Interviewer: A tryptophan sits in a loop of our target, Cytochrome C2 from Pseudomonadota, facing a 94-residue minibinder.

The target sequence is: MTITRIDQNGRRSRAVVHQGTIYFAGQVGDDWTCGAAEQAAQALARVDRILAELGSDRSKVLSATIWLKSMQDYDAVNAVWDQWIDRNACPARAAGVVEMADPNILVEFILIAAQ

The starting binder is: DPPYVTGREFRTLMYAVAREHLARISDPAERERVREAYLAAIAEYGGRDPDDKRGLELIPRAEFDAIVVALARQIGLDPDRFLAYVRRQLRARQ

Folding the sequences together gives this model.
């Protein structure tokens, strides 16, 4: 059984592939000075790049856990999410509030996808 | 005053400082220029990856001050006033 590890930095892989399943590290925005909608868009754009690199796409996302710093951003993040997903292949999903690794991070996506 | 600031403390602080400053800039071209300057300074300490080990680096206070002064000059702020402000914000978070 082959395990493929993408973009390792000594603490985590950005994604791990095993048995045709992609396990993403938590994905955050590139620029934490931005509001939640922009951070969400940035994070999901990185997911797109990694999916494409691994021969996958948004229609193959199986599970999504969405961490929010605050429920005040729930609707803004959902607006970005709803435009991003494949509406014919919605993943299993949960969203909730957590204490983020940095207080400037407003949203984080934890995804599992099929290759 | 602690003799060091960690990379994580620097990053967290400077994101907050940047957000406050950017909110007061109405001209989009100026806002983008200032935003890029903050992001470049923050990036030295892993500013977009919370798992980047550079967050553990210790920044001597003299180096921290020099970074803040250089940034102020780059974005057109009075270095002495900006440094004093940033130092106050650092103390408020410690």
């Amino acid at each position: 059984m082959t395990i493929t590890r993408i973009d390792q930095n000594g603490r985590r892989s950005r994604a791990v592939v095993h048995q045709g399943t992609i396990y993403f590290a938590g994905q955050v925005g590139d620029d934490w000075t931005c509001g939640a909608a922009e951070q969400a868009a940035q994070a999901l754009a990185r997911v797109d790049r990694i999916l494409a690199e691994l021969g996958s796409d948004r229609s193959k996302v199986l599970s999504a856990t969405i961490w929010l710093k605050s429920m005040q951003d729930y609707d803004a993040v959902n607006a970005v999410w709803d435009q991003w997903i494949d509406r014919n292949a919605c993943p299993a999903r949960a969203a909730g509030v957590v204490e983020m690794a940095d207080p400037n991070i407003l949203v984080e996506f934890i995804l599992i996808a099929a290759q | 005053d602690p003799p060091y600031v960690t990379g994580r403390e620097f990053r967290t602080l400077m994101y907050a400082v940047a957000r406050e400053h950017l909110a007061r800039i109405s001209d989009p071209a100026e806002r983008e220029r200032v935003r890029e300057a903050y992001l470049a300074a923050i990036a030295e300490y892993g500013g977009r990856d919370p798992d980047d080990k550079r967050g553990l680096e210790l920044i001597p206070r003299a180096e921290f001050d020099a970074i803040v002064v250089a940034l102020a000059r780059q974005i057109g702020l009075d270095p002495d006033r900006f440094l004093a402000y940033v130092r106050r914000q650092l103390r408020a978070r410690q």

How do they meet?

Designer: Every structure and binding effect here, however plausible, is computed rather than measured. That tryptophan, target W32, lies against binder R11, Y15 and P50. The binder's first helix also meets target T33, D102, P103 and N104, while its second meets target D31. A binder loop faces the target's basic stretch from N9 to R12. Both chains have an R11, so I'll specify which.

Interviewer: Would you expect R11D+A18M+R19F+L39Q to bind less well than the start?

Designer: Yes, much weaker binding is predicted, with no reliable placement on the target. Binder R11 originally forms a salt bridge with target D102, which aspartate would probably repel. Phenylalanine cannot reproduce R19's hydrogen bonds to target N104 and the W32 backbone. The other changes add bulk near target T33 and polarity beside target D31, so the blame cannot be assigned.

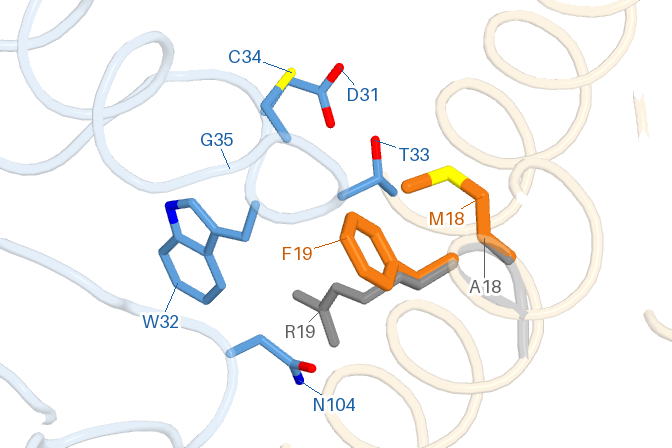
R19F and A18M overlaid on the earlier pose near target W32, T33 and N104, with old side chains gray, new ones orange and target residues blue. Only one of the repeated predictions is pictured each time, with dashes for its possible hydrogen bonds; the discussion ignores those that don't recur across predictions.

Interviewer: Does R8Y+Y15L+L22F+P50S make it a weaker binder?

Designer: Yes, far weaker in the prediction, again without a dependable pose. The mutant replaces both Y15 and P50, whose rings rest against target W32, so poorer packing there is plausible. It also removes the arginine that bonds to the target's A101 backbone and enlarges the side chain against target T33.

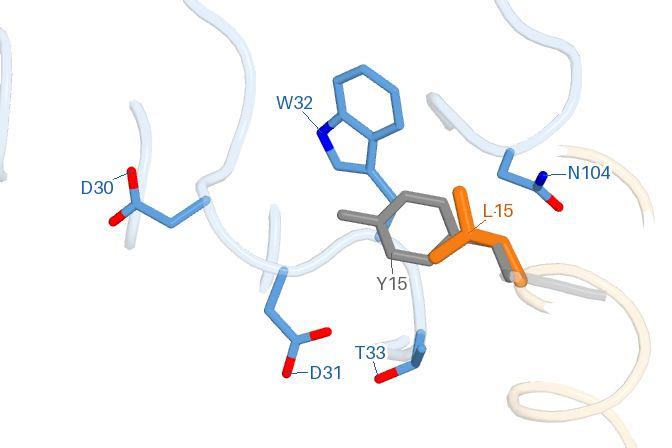
Y15L beside target W32, T33 and N104.

Interviewer: Should I expect R19Y+L39Y+D51Y to leave binding intact, or change it?

Designer: Expect a large change for the worse. No convincing complex emerges. Tyrosines replace R19's hydrogen-bonding group, the leucine against target D31, and a loop aspartate beside target R11 and R12. Crowding or the loss of negative charge near those arginines could be responsible.

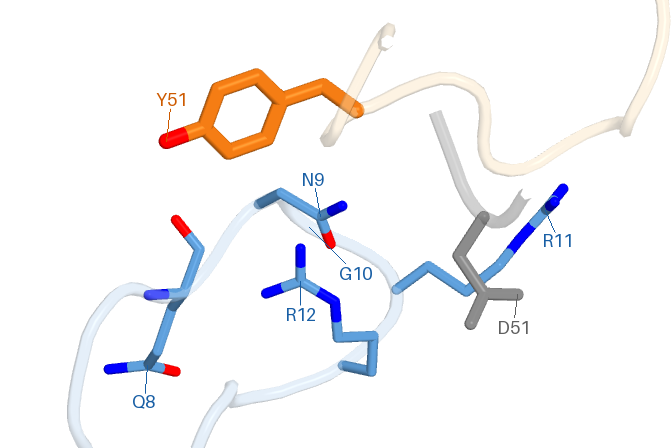
D51Y overlaid on the earlier pose near target N9, R11 and R12.

Interviewer: Would T12Y+R48E be worth keeping?

Designer: No, predicted binding declines sharply. In the first helix, T12 hydrogen-bonds to target D102 and, through its backbone, to target N104. Tyrosine gives up those bonds, though it touches target D102 and P103 and bonds to the A101 backbone. In the binder loop, E48 settles against target D30, possibly bringing like charges too close.

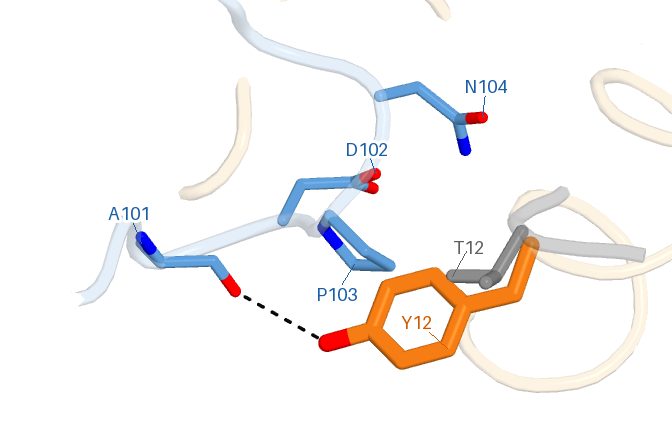
T12Y with target A101, D102, P103 and N104.

Interviewer: Tell me whether G47A+D49S gains or loses affinity.

Designer: It loses predicted affinity. Binder D49 hydrogen-bonds to target N9 and pairs with target R12, whereas serine merely grazes target W32. Binder D51 picks up a salt bridge to that arginine, apparently without making up the difference. G47A also loses a faint W32 contact and may restrict the loop's shape.

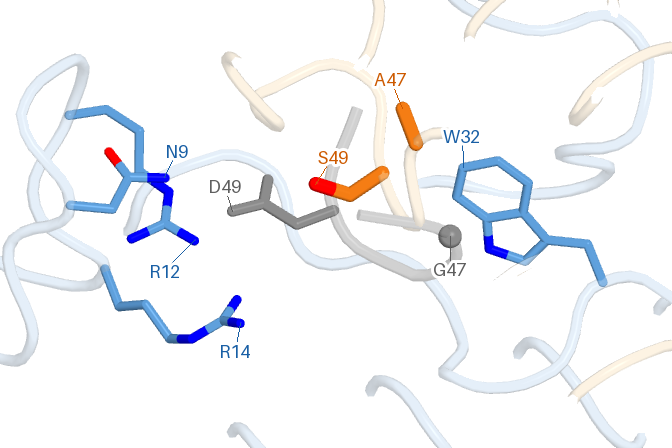
D49S and G47A near target N9, R12, R14 and W32.

Interviewer: In what direction, if any, would T12S+Y15F+G47M+D52H move binding?

Designer: Downward, by the prediction. S12 keeps the backbone bond to target N104 but loses threonine's contacts with target D102 and P103. F15 packs much as tyrosine does, while M47 and H52 hardly engage the target. Elsewhere, binder R11 loses its salt bridge, P50 leaves target I105, and D51 leaves target R11, suggesting a general loosening.

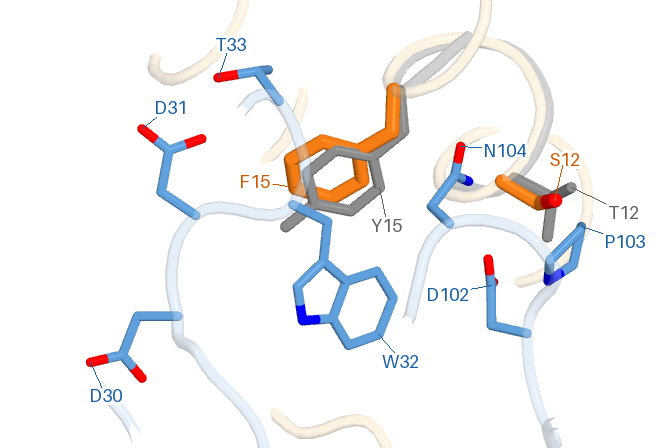
Y15F and T12S with target W32, T33, D102 and N104.

Interviewer: Is weaker binding predicted for Y15F+R19K+R35A+L39A?

Designer: Yes, much weaker binding is expected, and the pose becomes uncertain. The second helix normally holds target D31 through a salt bridge from R35 and packing from L39. Alanines are too short to do either job, which is a reasonable explanation, although the first helix changes too.

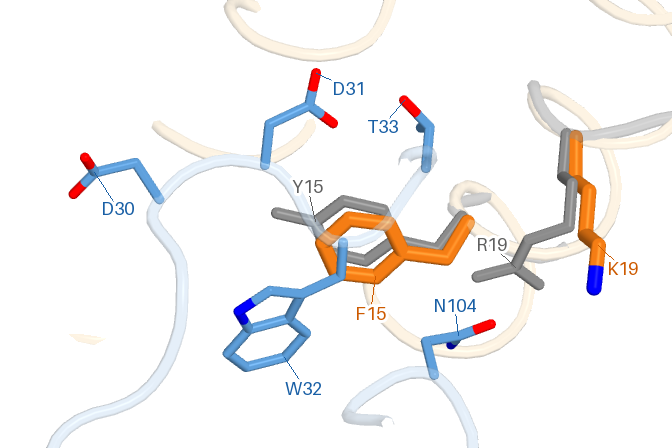
Y15F and R19K overlaid on the earlier pose near target W32, T33 and N104.

Interviewer: Does Y15H+R19K+E36K+F82N weaken the binder?

Designer: No, it is predicted to bind more strongly, and becomes the best design so far. H15 keeps a ring against target W32 and N104 but leaves T33. K19 loses arginine's hydrogen bonds, and binder D49 loses its bond to target N9, while binder T12 gains packing against target D102. Positions 36 and 82 make no lasting target contact before or after. These contacts don't explain the gain, but all four mutations carry forward.

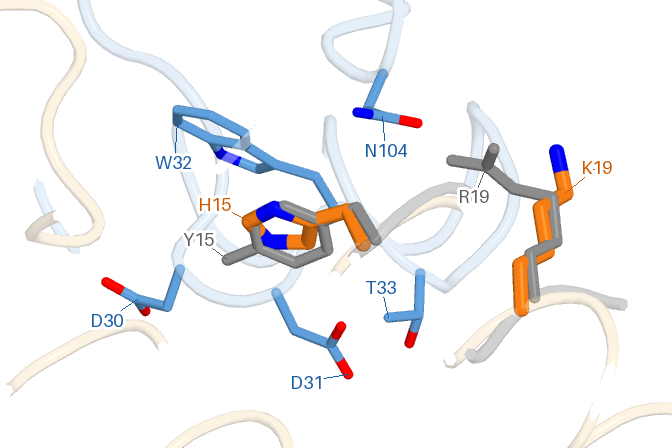
Y15H and R19K beside target W32, T33 and N104.

Interviewer: Should L56E+R87Q leave binding intact, or change it?

Designer: The prediction is a change for the better, so both are kept. In the binder loop, L56 only brushes target R11, whereas glutamate forms a salt bridge with it. Binder K53 now leans on that arginine too, though T12 loses its extra packing. Charge pairing is the likely benefit, but R87Q, away from the interface in the fourth helix, may contribute.

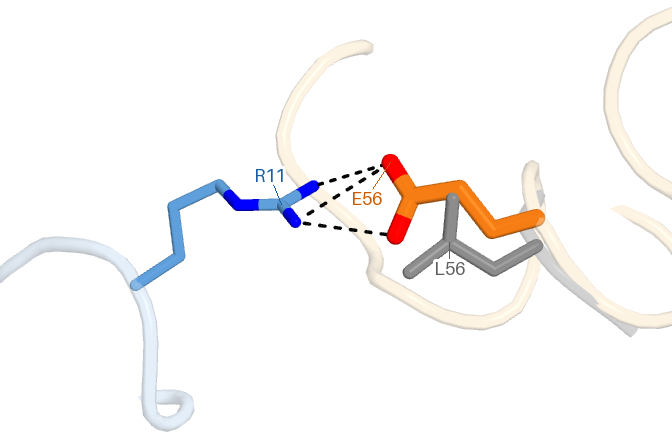
L56E beside target R11.

Interviewer: If L22E+R35V were adopted, would it be worth keeping?

Designer: No, computed binding falls steeply and no trustworthy pose remains. Valine cannot replace R35's salt bridge to target D31, and glutamate puts a charge where L22 rests against target T33. Both make the binder more negative near an acidic target loop, which probably hurts.

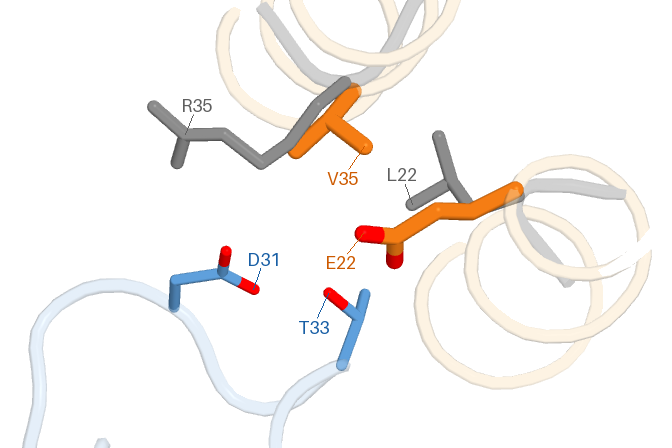
R35V and L22E overlaid on the earlier pose near target D31 and T33.

Interviewer: Does T12R+R48A+K53W gain or lose affinity?

Designer: It is predicted to lose affinity. Arginine at binder position 12 reaches the target's A101 backbone but drops threonine's bond to target D102. A48 loses the bond that R48 now makes to the target's D30 backbone. W53 trades a bond to the target's G10 backbone for one to N9, and binder K19 gains one to target N104. The new bonds seem insufficient compensation.

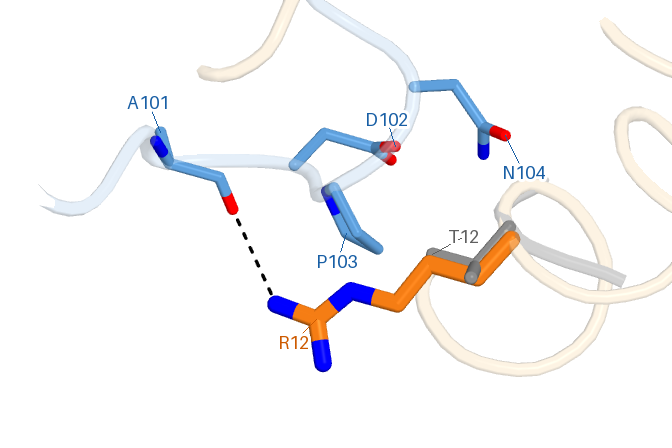
T12R with target A101, D102, P103 and N104.

Interviewer: Which way, if any, would L39Y+R48P+K53Y move binding?

Designer: Far downward, as modelled. Y53 preserves lysine's contacts with target G10 and R11, so suspicion falls on the other mutations. Y39 loses leucine's packing against target D31 and only skims D30. P48 loses the bond to the target's D30 backbone and may constrain the binder loop awkwardly.

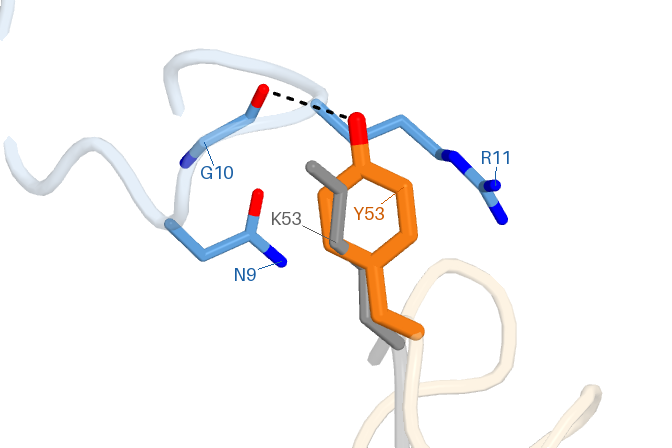
K53Y beside target N9, G10 and R11.

Interviewer: Would you expect R48G+K53L+E56D to bind less well than the best design so far?

Designer: No, better binding is expected, and all three carry forward. L53 lies against target G10 and R11 without lysine's hydrogen bond, and the shorter D56 retains the salt bridge to target R11. G48 gives up the bond to target D30, while binder K19 gains one to target N104. Glycine may let the loop settle more comfortably, but the contacts reveal no single cause.

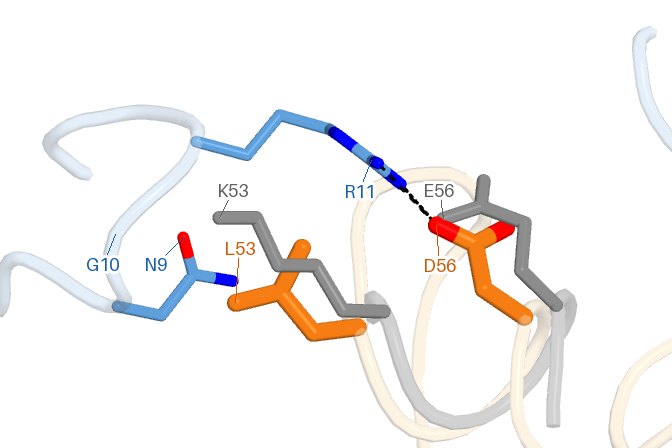
K53L and E56D with target N9, G10 and R11.

Interviewer: Does L53K+R61F+R93L make this a weaker binder?

Designer: No, predicted binding is about the same, and the mutant is not adopted. Lysine covers target G10 and R11 as leucine does, suggesting that either carbon chain serves. Positions 61 and 93, in the third and fourth helices, remain off the interface. Binder R11 slips from target W32 and P50 from target A101, with no evident net cost.

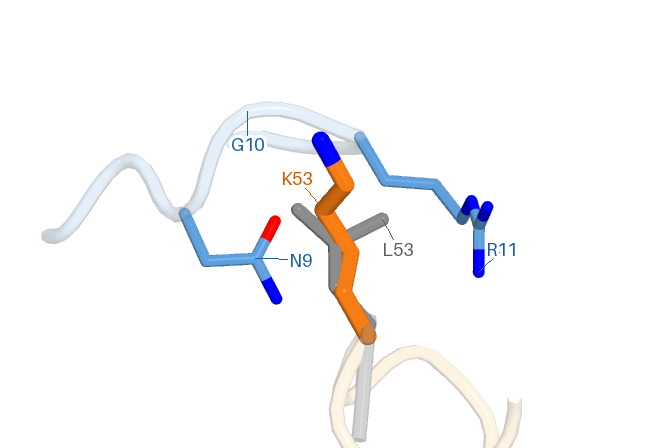
L53K beside target N9, G10 and R11.

Interviewer: Should I expect A16P+K19E+L22K+P50I to preserve binding or alter it?

Designer: Expect it to become much worse. E19 loses lysine's bond to target N104 and most of its contact with T33, while proline at 16 may distort the first helix. Yet K22 hydrogen-bonds to target T33, H15 now touches it too, and I50 adds target D102 to proline's partners. Extra contacts alone don't ensure a better prediction.

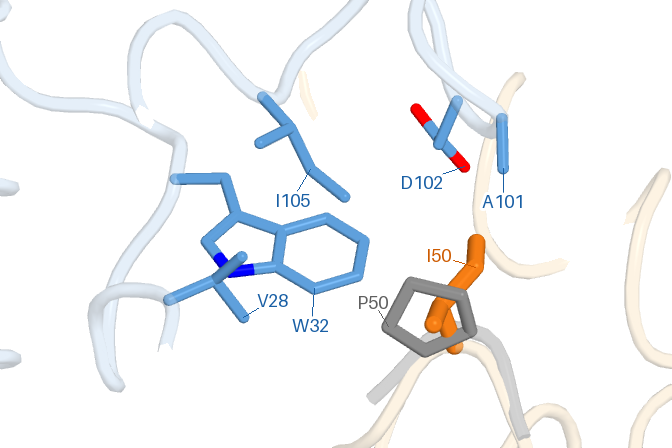
P50I among target W32, A101, D102 and I105.

Interviewer: Would R11K+D51G+L53Q be worth keeping for binding?

Designer: No, modelled binding drops greatly. Lysine at binder position 11 still touches target W32 but loses the salt bridge to D102, perhaps lacking arginine's reach and broad charged tip. G51 loses aspartate's packing against target R11 and R12, along with a backbone bond to target N9. Q53 retains leucine's contacts.

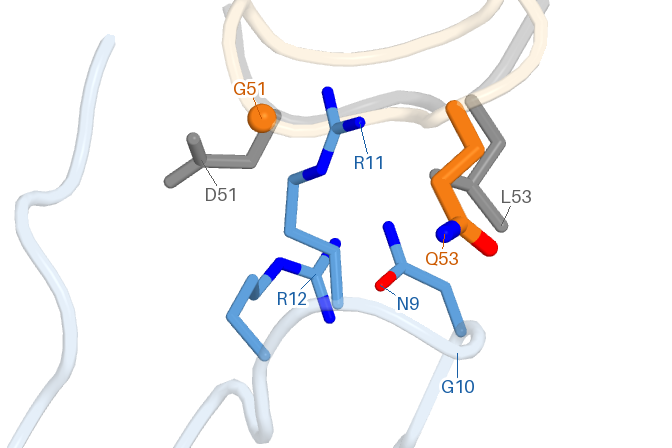
L53Q and D51G near target N9, G10, R11 and R12.

Interviewer: Tell me whether R11K+L39V+D49A+D56E gains or loses affinity.

Designer: It loses a great deal of predicted affinity. Binder K11 again misses target D102. A49 removes salt bridges to target R12 and R14, and nearby binder D51 loses its hold on target N9 and R12. V39 and E56 keep their partners, so the lost charge pairs are the likelier cause.

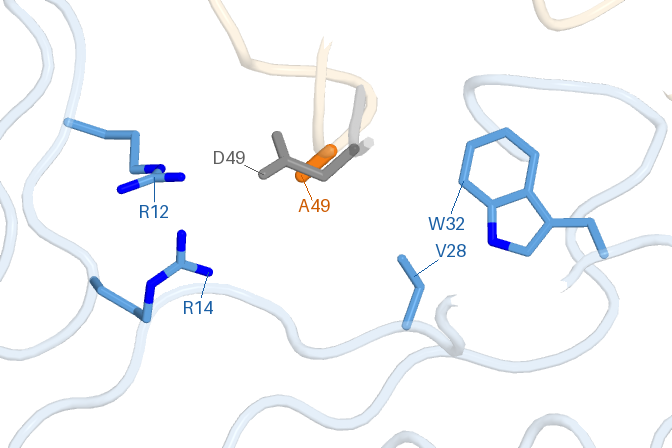
D49A with target R12, R14, V28 and W32.

Interviewer: In what direction, if any, would L39K+D51A+D52E+D56E shift binding?

Designer: Sharply downward in the prediction. K39 loses the packing against target D31 and forms no salt bridge in exchange. A51 only grazes target N9, R11 and R12, where aspartate is closely engaged. E52 remains peripheral and E56 keeps its salt bridge, which points toward positions 39 and 51 without separating them.

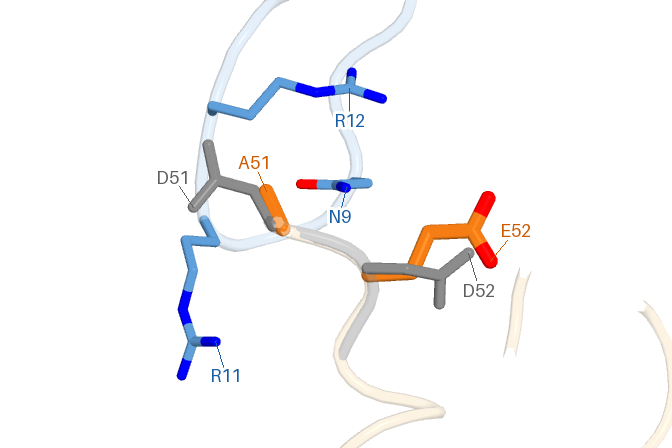
D51A and D52E near target N9, R11 and R12.

Interviewer: Is P50L+D56E expected to bind less well than the best design so far?

Designer: Yes, weaker binding is predicted. L50 touches target W32, A101 and I105 just as proline does, and E56 keeps the salt bridge to target R11 while adding packing. The contacts don't account for the decline. Proline's rigidity or aspartate's shorter reach may suit this loop better.

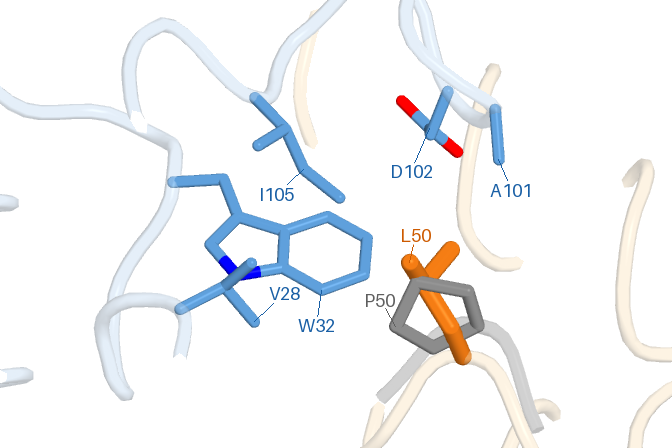
P50L among target V28, W32, A101 and I105.

Interviewer: Which design comes out best overall?

Designer: The one carrying Y15H+R19K+E36K+R48G+K53L+L56D+F82N+R87Q. It is predicted to bind far better than the start, with a confidently modelled interface.

Its sequence is: DPPYVTGREFRTLMHAVAKEHLARISDPAERERVRKAYLAAIAEYGGGDPDDLRGDELIPRAEFDAIVVALARQIGLDPDRNLAYVQRQLRARQ

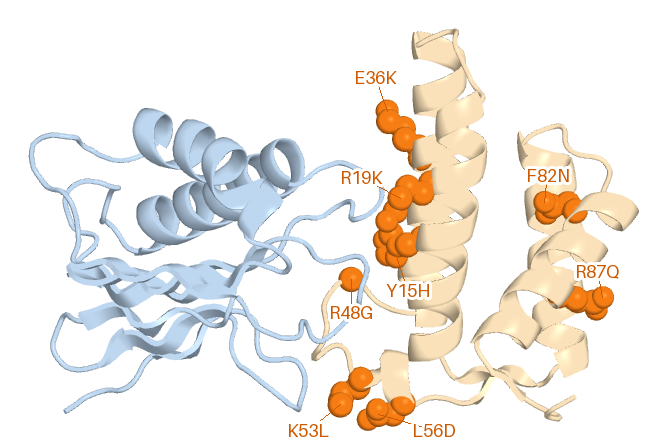
The whole final complex, with the target pale blue, the binder pale orange and side chains that differ from the start as orange spheres.

Interviewer: What does this target want from a binder?

Designer: The predictions favor close packing around target W32, flanked by matched charges. Binder R11, a histidine ring at 15 and proline at 50 surround the tryptophan. Arginines at binder positions 11 and 35 pair with target D102 and D31, respectively. The small, polar T12 bonds to target D102 and N104, K19 also reaches N104, and leucines at 22 and 39 rest against target T33 and D31.

Opposite the target's arginines, they favor an acidic binder loop: D49 for target R12 and R14, D51 against target R11 and R12, and D56 for target R11. Binder position 53 appears to accept leucine or lysine.

They disfavor replacing the arginine at 11, even with lysine, removing the one at 35, stripping those loop acids, substituting T12, L39 or P50, or putting proline in the first helix. Since every mutant combines several mutations, these preferences are inferences from recurring patterns and modelled contacts.